Design review of a minibinder against an Aha1-like domain

The target was a bacterial protein containing an Activator of Hsp90 ATPase homologue 1/2-like C-terminal domain.

Target sequence: MDLAHVSDAVTSTVKIEPGAMFMRITVETTVAAPIDQVWRAYTTPDDIVKWNAASDDWHTTKATVDLREGGIFSSRMEAKDGSMGFDFAGTYTKIVEHKLIEYAFGDRKAEVEFVPGSNGIVVRVVFDSEPTHSVEQQQGGWQAILDNFARYVEAKQKTS

Starting binder, 73 residues: MSEREILDVLLTFDRLLASGDYSPDAIEALYEFFRALARNQSDEEVEEVLEELERVSKRAYEAARRIWDRVKQ

Here is the predicted structure of the unmutated complex.
Amino acid sequence: MDLAHVSDAVTSTVKIEPGAMFMRITVETTVAAPIDQVWRAYTTPDDIVKWNAASDDWHTTKATVDLREGGIFSSRMEAKDGSMGFDFAGTYTKIVEHKLIEYAFGDRKAEVEFVPGSNGIVVRVVFDSEPTHSVEQQQGGWQAILDNFARYVEAKQKTS
Amino acid sequence: MSEREILDVLLTFDRLLASGDYSPDAIEALYEFFRALARNQSDEEVEEVLEELERVSKRAYEAARRIWDRVKQ
């Protein structure tokens, strides 16, 4: 039972921090590529615009990254029909090259770990939930983006 | 922003999020949109838009109401 076991690996953890109350949700994927390629694709604006797709109706048209503690990242998300666009932005709160990125966005936080595994690099994301959508919806959306990332990196490696 | 423009933005976000995929970036953009409304619009103006949104789309209203209430706390 492959999907049930994948779903069992994703957990929800309630954490209470000063000034905020969130559930913590974990998603992960394995990327069959060397760590330097995985890290570069995750942190390079030209790559981010290609894998950070919201849905078929939207695309990321610009990204910026100042990869340091206190650095700002942003992306421009636009509807493909031209009707609307928004910036999404956050602040890096911890960077350990090839191992860990922590960042804040709105009143929420996320952590991204890069862990060597038997089949490549395990990229594990733990993020604060938001109250509007179910845990399953949020988990599914974050997991889908992470799987897009894995496919992107693996495809790029094969063509290089 | 006019009430019509706000309504159109909220309906566009609703269509995006209803496409079957939760989008972390889109939902954070929607939260930031409401934070901007809190800074730049009166609460009465926003409540009037939410009342009209409810008449047009209950799904869009329920999401927007939860976010607005959180932003205003």

The site on the target combined nonpolar residues, including W58, M77, M84, F86, F88 and W142, with a polar region around D107, R108 and E130 to H133. The binder met it mainly through its first two helices and the loop between them, with help from helix 4. All structures and outcomes here came from prediction, and no affinity was measured. Each trial mutated the baseline, meaning the best design up to that point.

Following R35E, in binder helix 2, the target was predicted to be bound far worse than by the starting design. The arginine had only grazed target G106, yet the variant could not be placed reliably. Glutamate may have been repelled by the target's neighbouring D107.

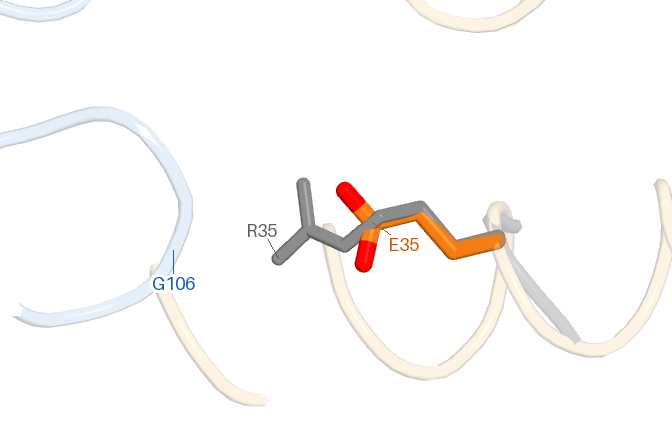
R35E overlaid on the earlier pose near target G106, with the old side chain gray, the new one orange and the target blue. Dashes in these pictures mark polar contacts in a single prediction; the text counts only contacts that most of the models share.

Versus the baseline, Y31T in helix 2 bound far worse in the prediction. The tyrosine had lain against target E130 and hydrogen-bonded to it and T132. Threonine gave no dependable binding mode and was probably too short to replace the ring.

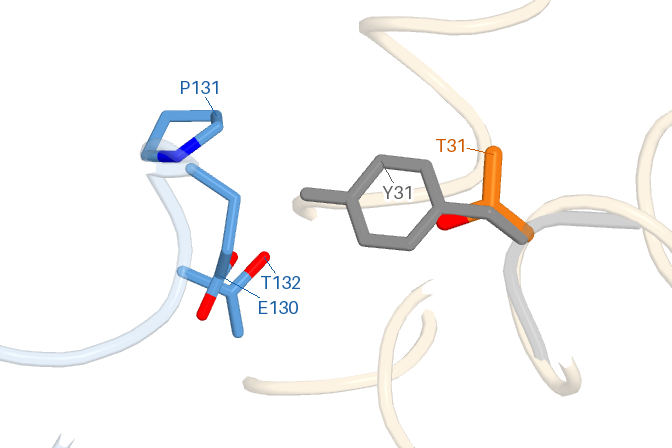
Y31T overlaid on the earlier pose, with target E130, P131 and T132.

Under S23N, in the loop before helix 2, predicted binding was better, and this became the baseline. Serine had brushed target A54, whereas asparagine brushed W58 and M77. Binder Y22 gained packing against target E130, while binder Y31 lost its hydrogen bond to T132. These shifts did not clearly explain the gain.

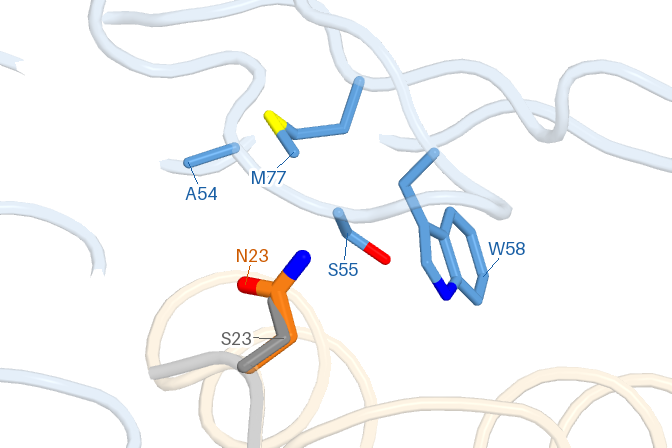
S23N with target A54, S55, W58 and M77.

Computed against the baseline, L16Q in helix 1 was strongly negative for binding. Leucine had nestled against target W58, A79 and M84, and the variant had no reliable placement. A polar amide presumably suited this greasy patch poorly.

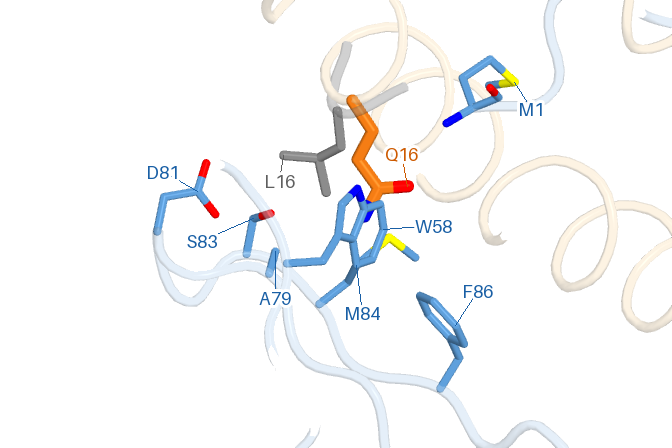
L16Q overlaid on the earlier pose, with target residues including W58, A79 and M84.

Grafting R70V onto the baseline greatly improved its predicted grip, and the mutation was kept. In helix 4, arginine had contacted target F22 and P131 and formed a salt bridge with D107; valine retained only P131. Binder P24 gained contact with target G141 and binder Y31 regained its bond to T132, though binder Y22 stopped packing against E130. A compact nonpolar side chain may have let the interface settle better, outweighing the lost salt bridge.

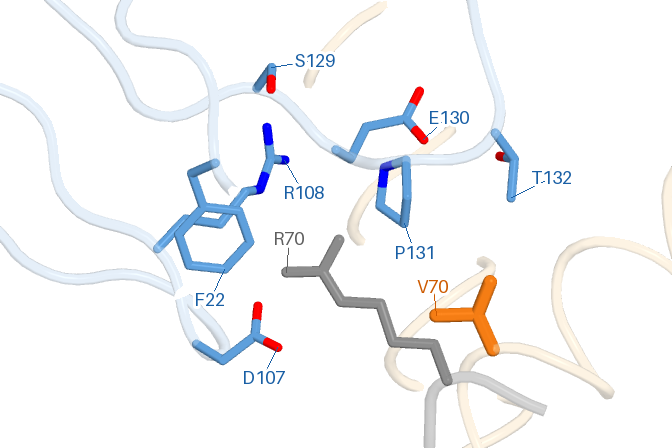
R70V with target residues including F22, D107, P131 and T132.

Following A29V, in helix 2, the target was expected to be bound about as well as before, so the baseline stood. Valine kept alanine's contact with target F86 and added F88, but binder A26 lost its packing against W58, perhaps offsetting the gain.

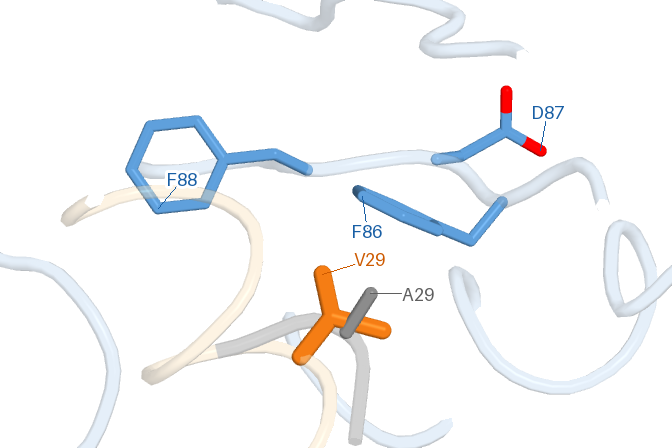
A29V with target F86, D87 and F88.

Versus the baseline, P24V was predicted to bind far worse. Proline, at the start of helix 2, had fitted against target G141, W142 and I145, while valine yielded no trustworthy complex. The ring probably supplied both a close fit and a rigid start to the helix.

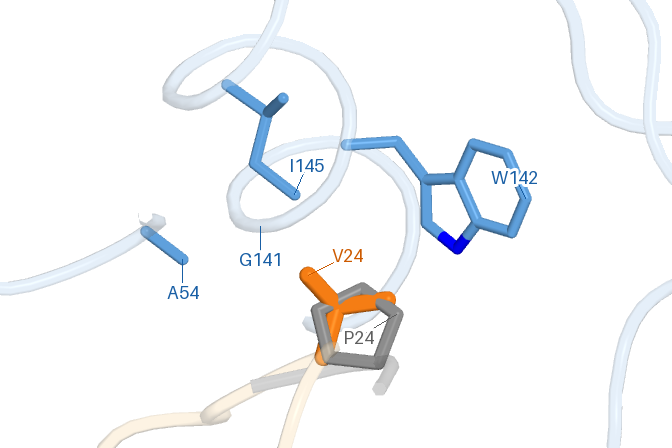
P24V with target A54, G141, W142 and I145.

Under Y31L, modelled binding was far worse. Leucine still leaned on target E130 but could not hydrogen-bond to it or T132, and binder R66 lost its contact with T132. Nonpolar bulk alone seemed insufficient.

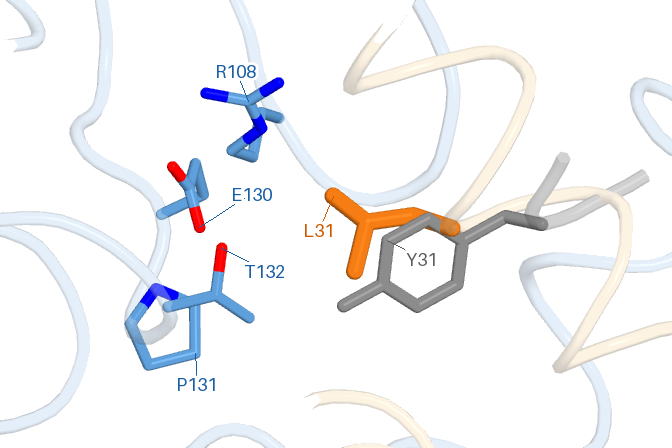
Y31L with target R108, E130, P131 and T132.

Computed against the baseline, Y31H was strongly negative for binding. Histidine merely skimmed target E130, P131 and T132, apparently too short to reproduce tyrosine's hydrogen bonds. Elsewhere, binder R66 gained a bond to the backbone of target T132, and binder S19 lost one to D57.

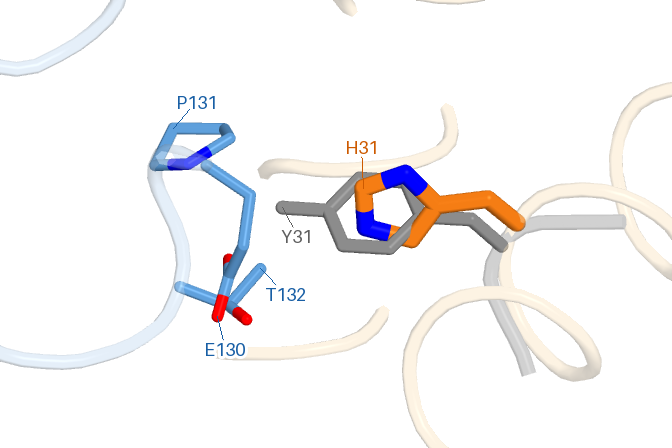
Y31H with target E130, P131 and T132.

Grafting Y31F onto the baseline loosened its predicted grip. Removing just the hydroxyl preserved packing against target E130 but removed the hydrogen bonds to E130 and T132. The penalty was milder than with threonine, leucine or histidine, suggesting that both ring and hydroxyl contributed.

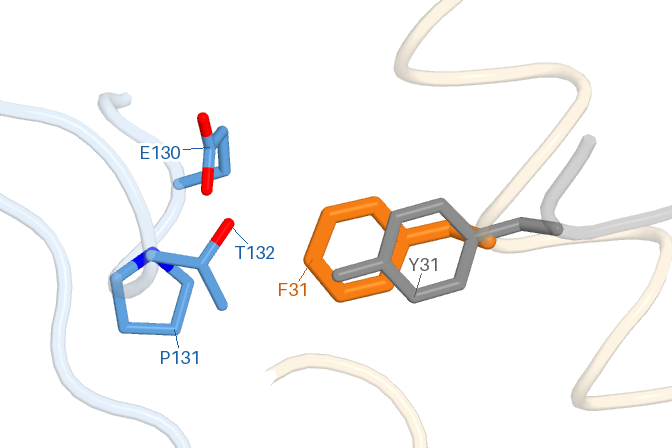
Y31F with target E130, P131 and T132.

Following Y22S, in the binder's loop, the target was predicted to be bound far worse. Tyrosine had hydrogen-bonded to target E130 and lain across H133, Q137, Q138 and G141. Serine scarcely reached Q137 and G141, probably leaving that surface uncovered.

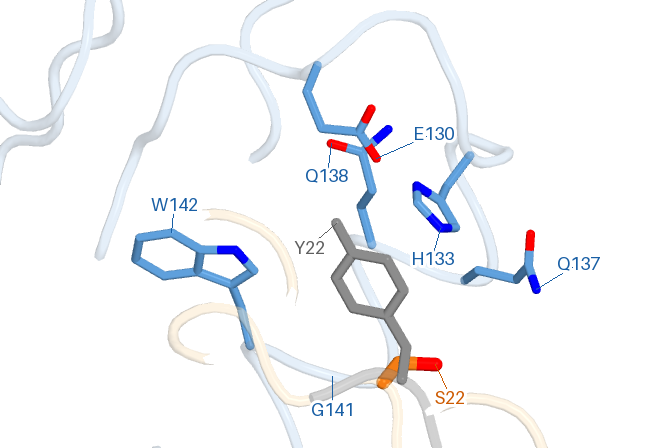
Y22S with target residues including E130, H133, Q137, Q138 and G141.

Versus the baseline, F13G in helix 1 bound far worse in the model. Phenylalanine had covered target M84 and F86, whereas glycine only grazed F86, and binder A26 lost its hold on F86 too. Besides removing nonpolar contact, glycine may have destabilized the helix.

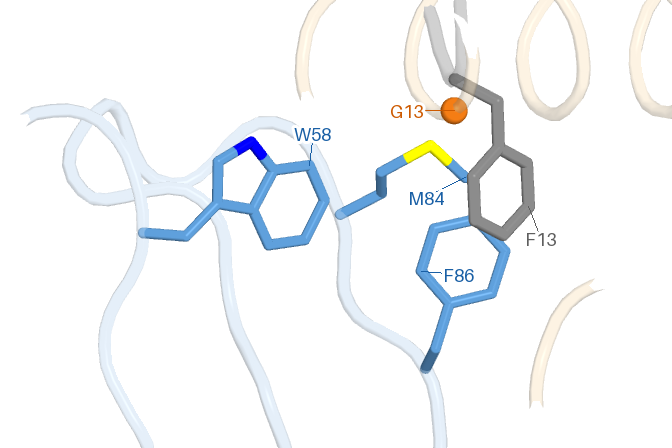
F13G with target W58, M84 and F86.

Under R35K, predicted binding was worse. In this baseline the arginine formed a salt bridge with target D107, and lysine kept it. Contacts shifted elsewhere, with some gains, but binder L16 lost target A79 and M84. Charge alone seemed insufficient, and arginine's shape may have helped position the binder.

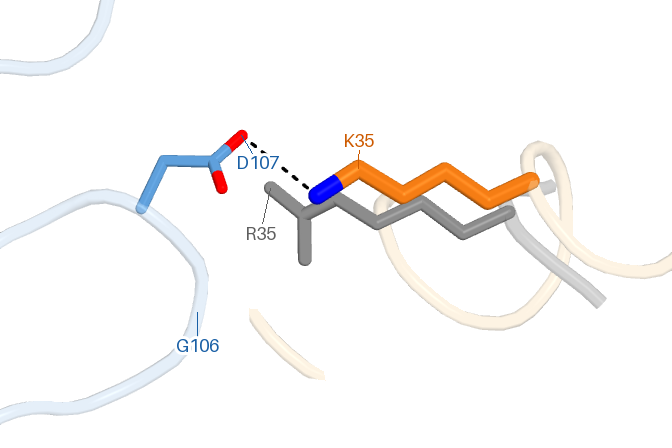
R35K with target G106 and D107.

Computed against the baseline, A26M in helix 2 was roughly flat for binding and was not kept. Methionine added target M77 to alanine's contacts with W58 and F86. Among other shifts, binder V9 gained target M84 while binder F13 and L16 lost it, suggesting that packing was merely redistributed.

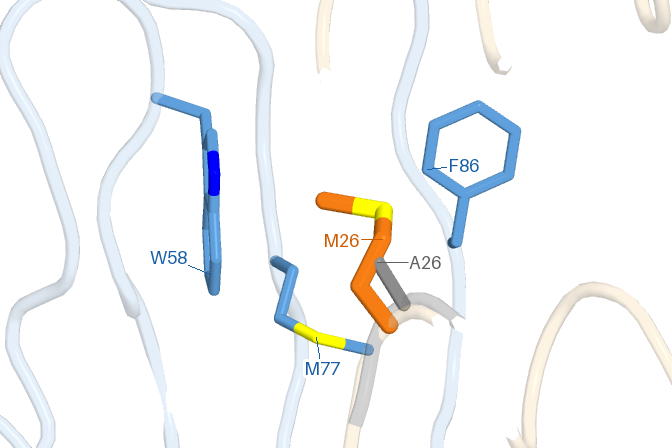
A26M with target W58, M77 and F86.

Grafting A29Q onto the baseline weakened its predicted hold. Glutamine still contacted target F86, but binder S19 lost its hydrogen bond to D57. Since valine had been tolerated, glutamine's length or polarity was the likelier problem.

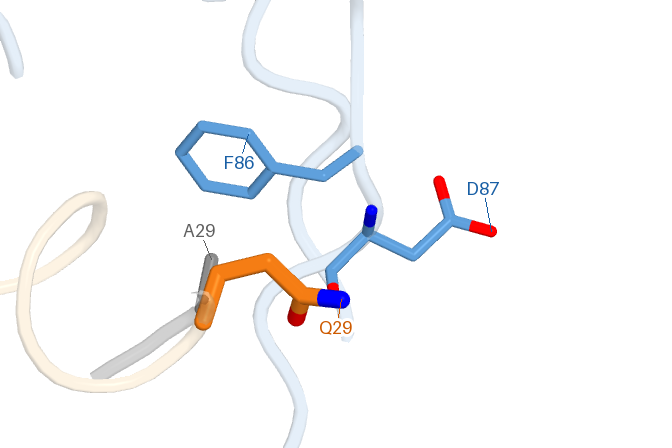
A29Q with target F86 and D87.

Following D25H, in helix 2, the target was predicted to be bound better, and this became the baseline. Histidine gave up aspartate's hydrogen bond to target N52, kept M77 and F88, and added F86. A largely neutral ring plausibly suited these nonpolar neighbours better than a carboxylate.

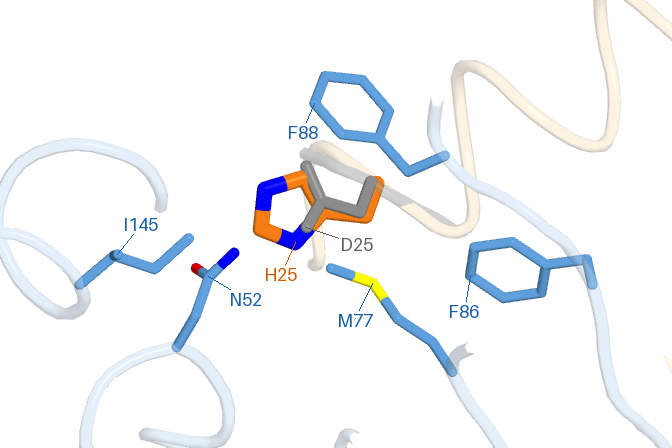
D25H with target N52, M77, F86, F88 and I145.

Versus the baseline, D21G was predicted to bind about equally well and was not kept. Neither residue at this loop position touched the target consistently. Nearby, the backbone of binder G20 gained a hydrogen bond to target D57 and binder N23 settled against W58, while binder Y22 lost G141.

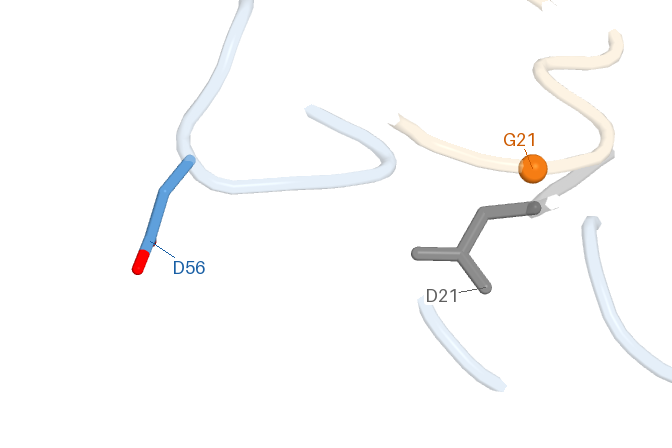
D21G with target D56.

Under E32N, in helix 2, predicted binding was essentially unaffected, and the baseline stood. Glutamate had only brushed target G106 and asparagine made no lasting contact, consistent with a peripheral position.

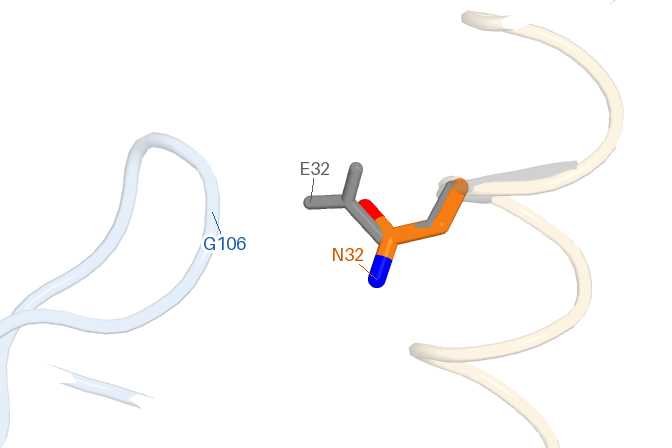
E32N with target G106.

The best design was S23N+D25H+R70V, which had a confidently modelled interface and was predicted to bind far better than the start.

Final sequence: MSEREILDVLLTFDRLLASGDYNPHAIEALYEFFRALARNQSDEEVEEVLEELERVSKRAYEAARRIWDVVKQ

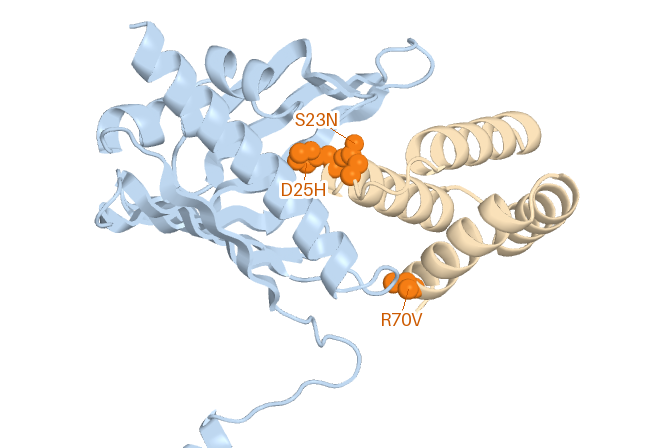
The final complex, with the target pale blue, the binder pale orange and the side chains changed by S23N+D25H+R70V as orange spheres.

The predictions favored covering the target's nonpolar patch around W58, M84 and F86 with binder F13 and L16, and preferred histidine to aspartate at binder position 25. Against the target helix around G141, they favored the broad ring of binder Y22 and the rigid P24, with asparagine between them. In the polar region, they favored binder Y31 for hydrogen bonds to target E130 and T132, binder R35 opposite D107, and a compact valine at binder position 70 against P131.

Binder positions 21 and 32 tolerated the changes tried, and 26 and 29 accepted larger nonpolar side chains without predicted benefit. The predictions argued against shrinking binder F13 or Y22, replacing P24 or Y31, placing glutamine at 16 or 29, and exchanging R35 for lysine or, especially, glutamate.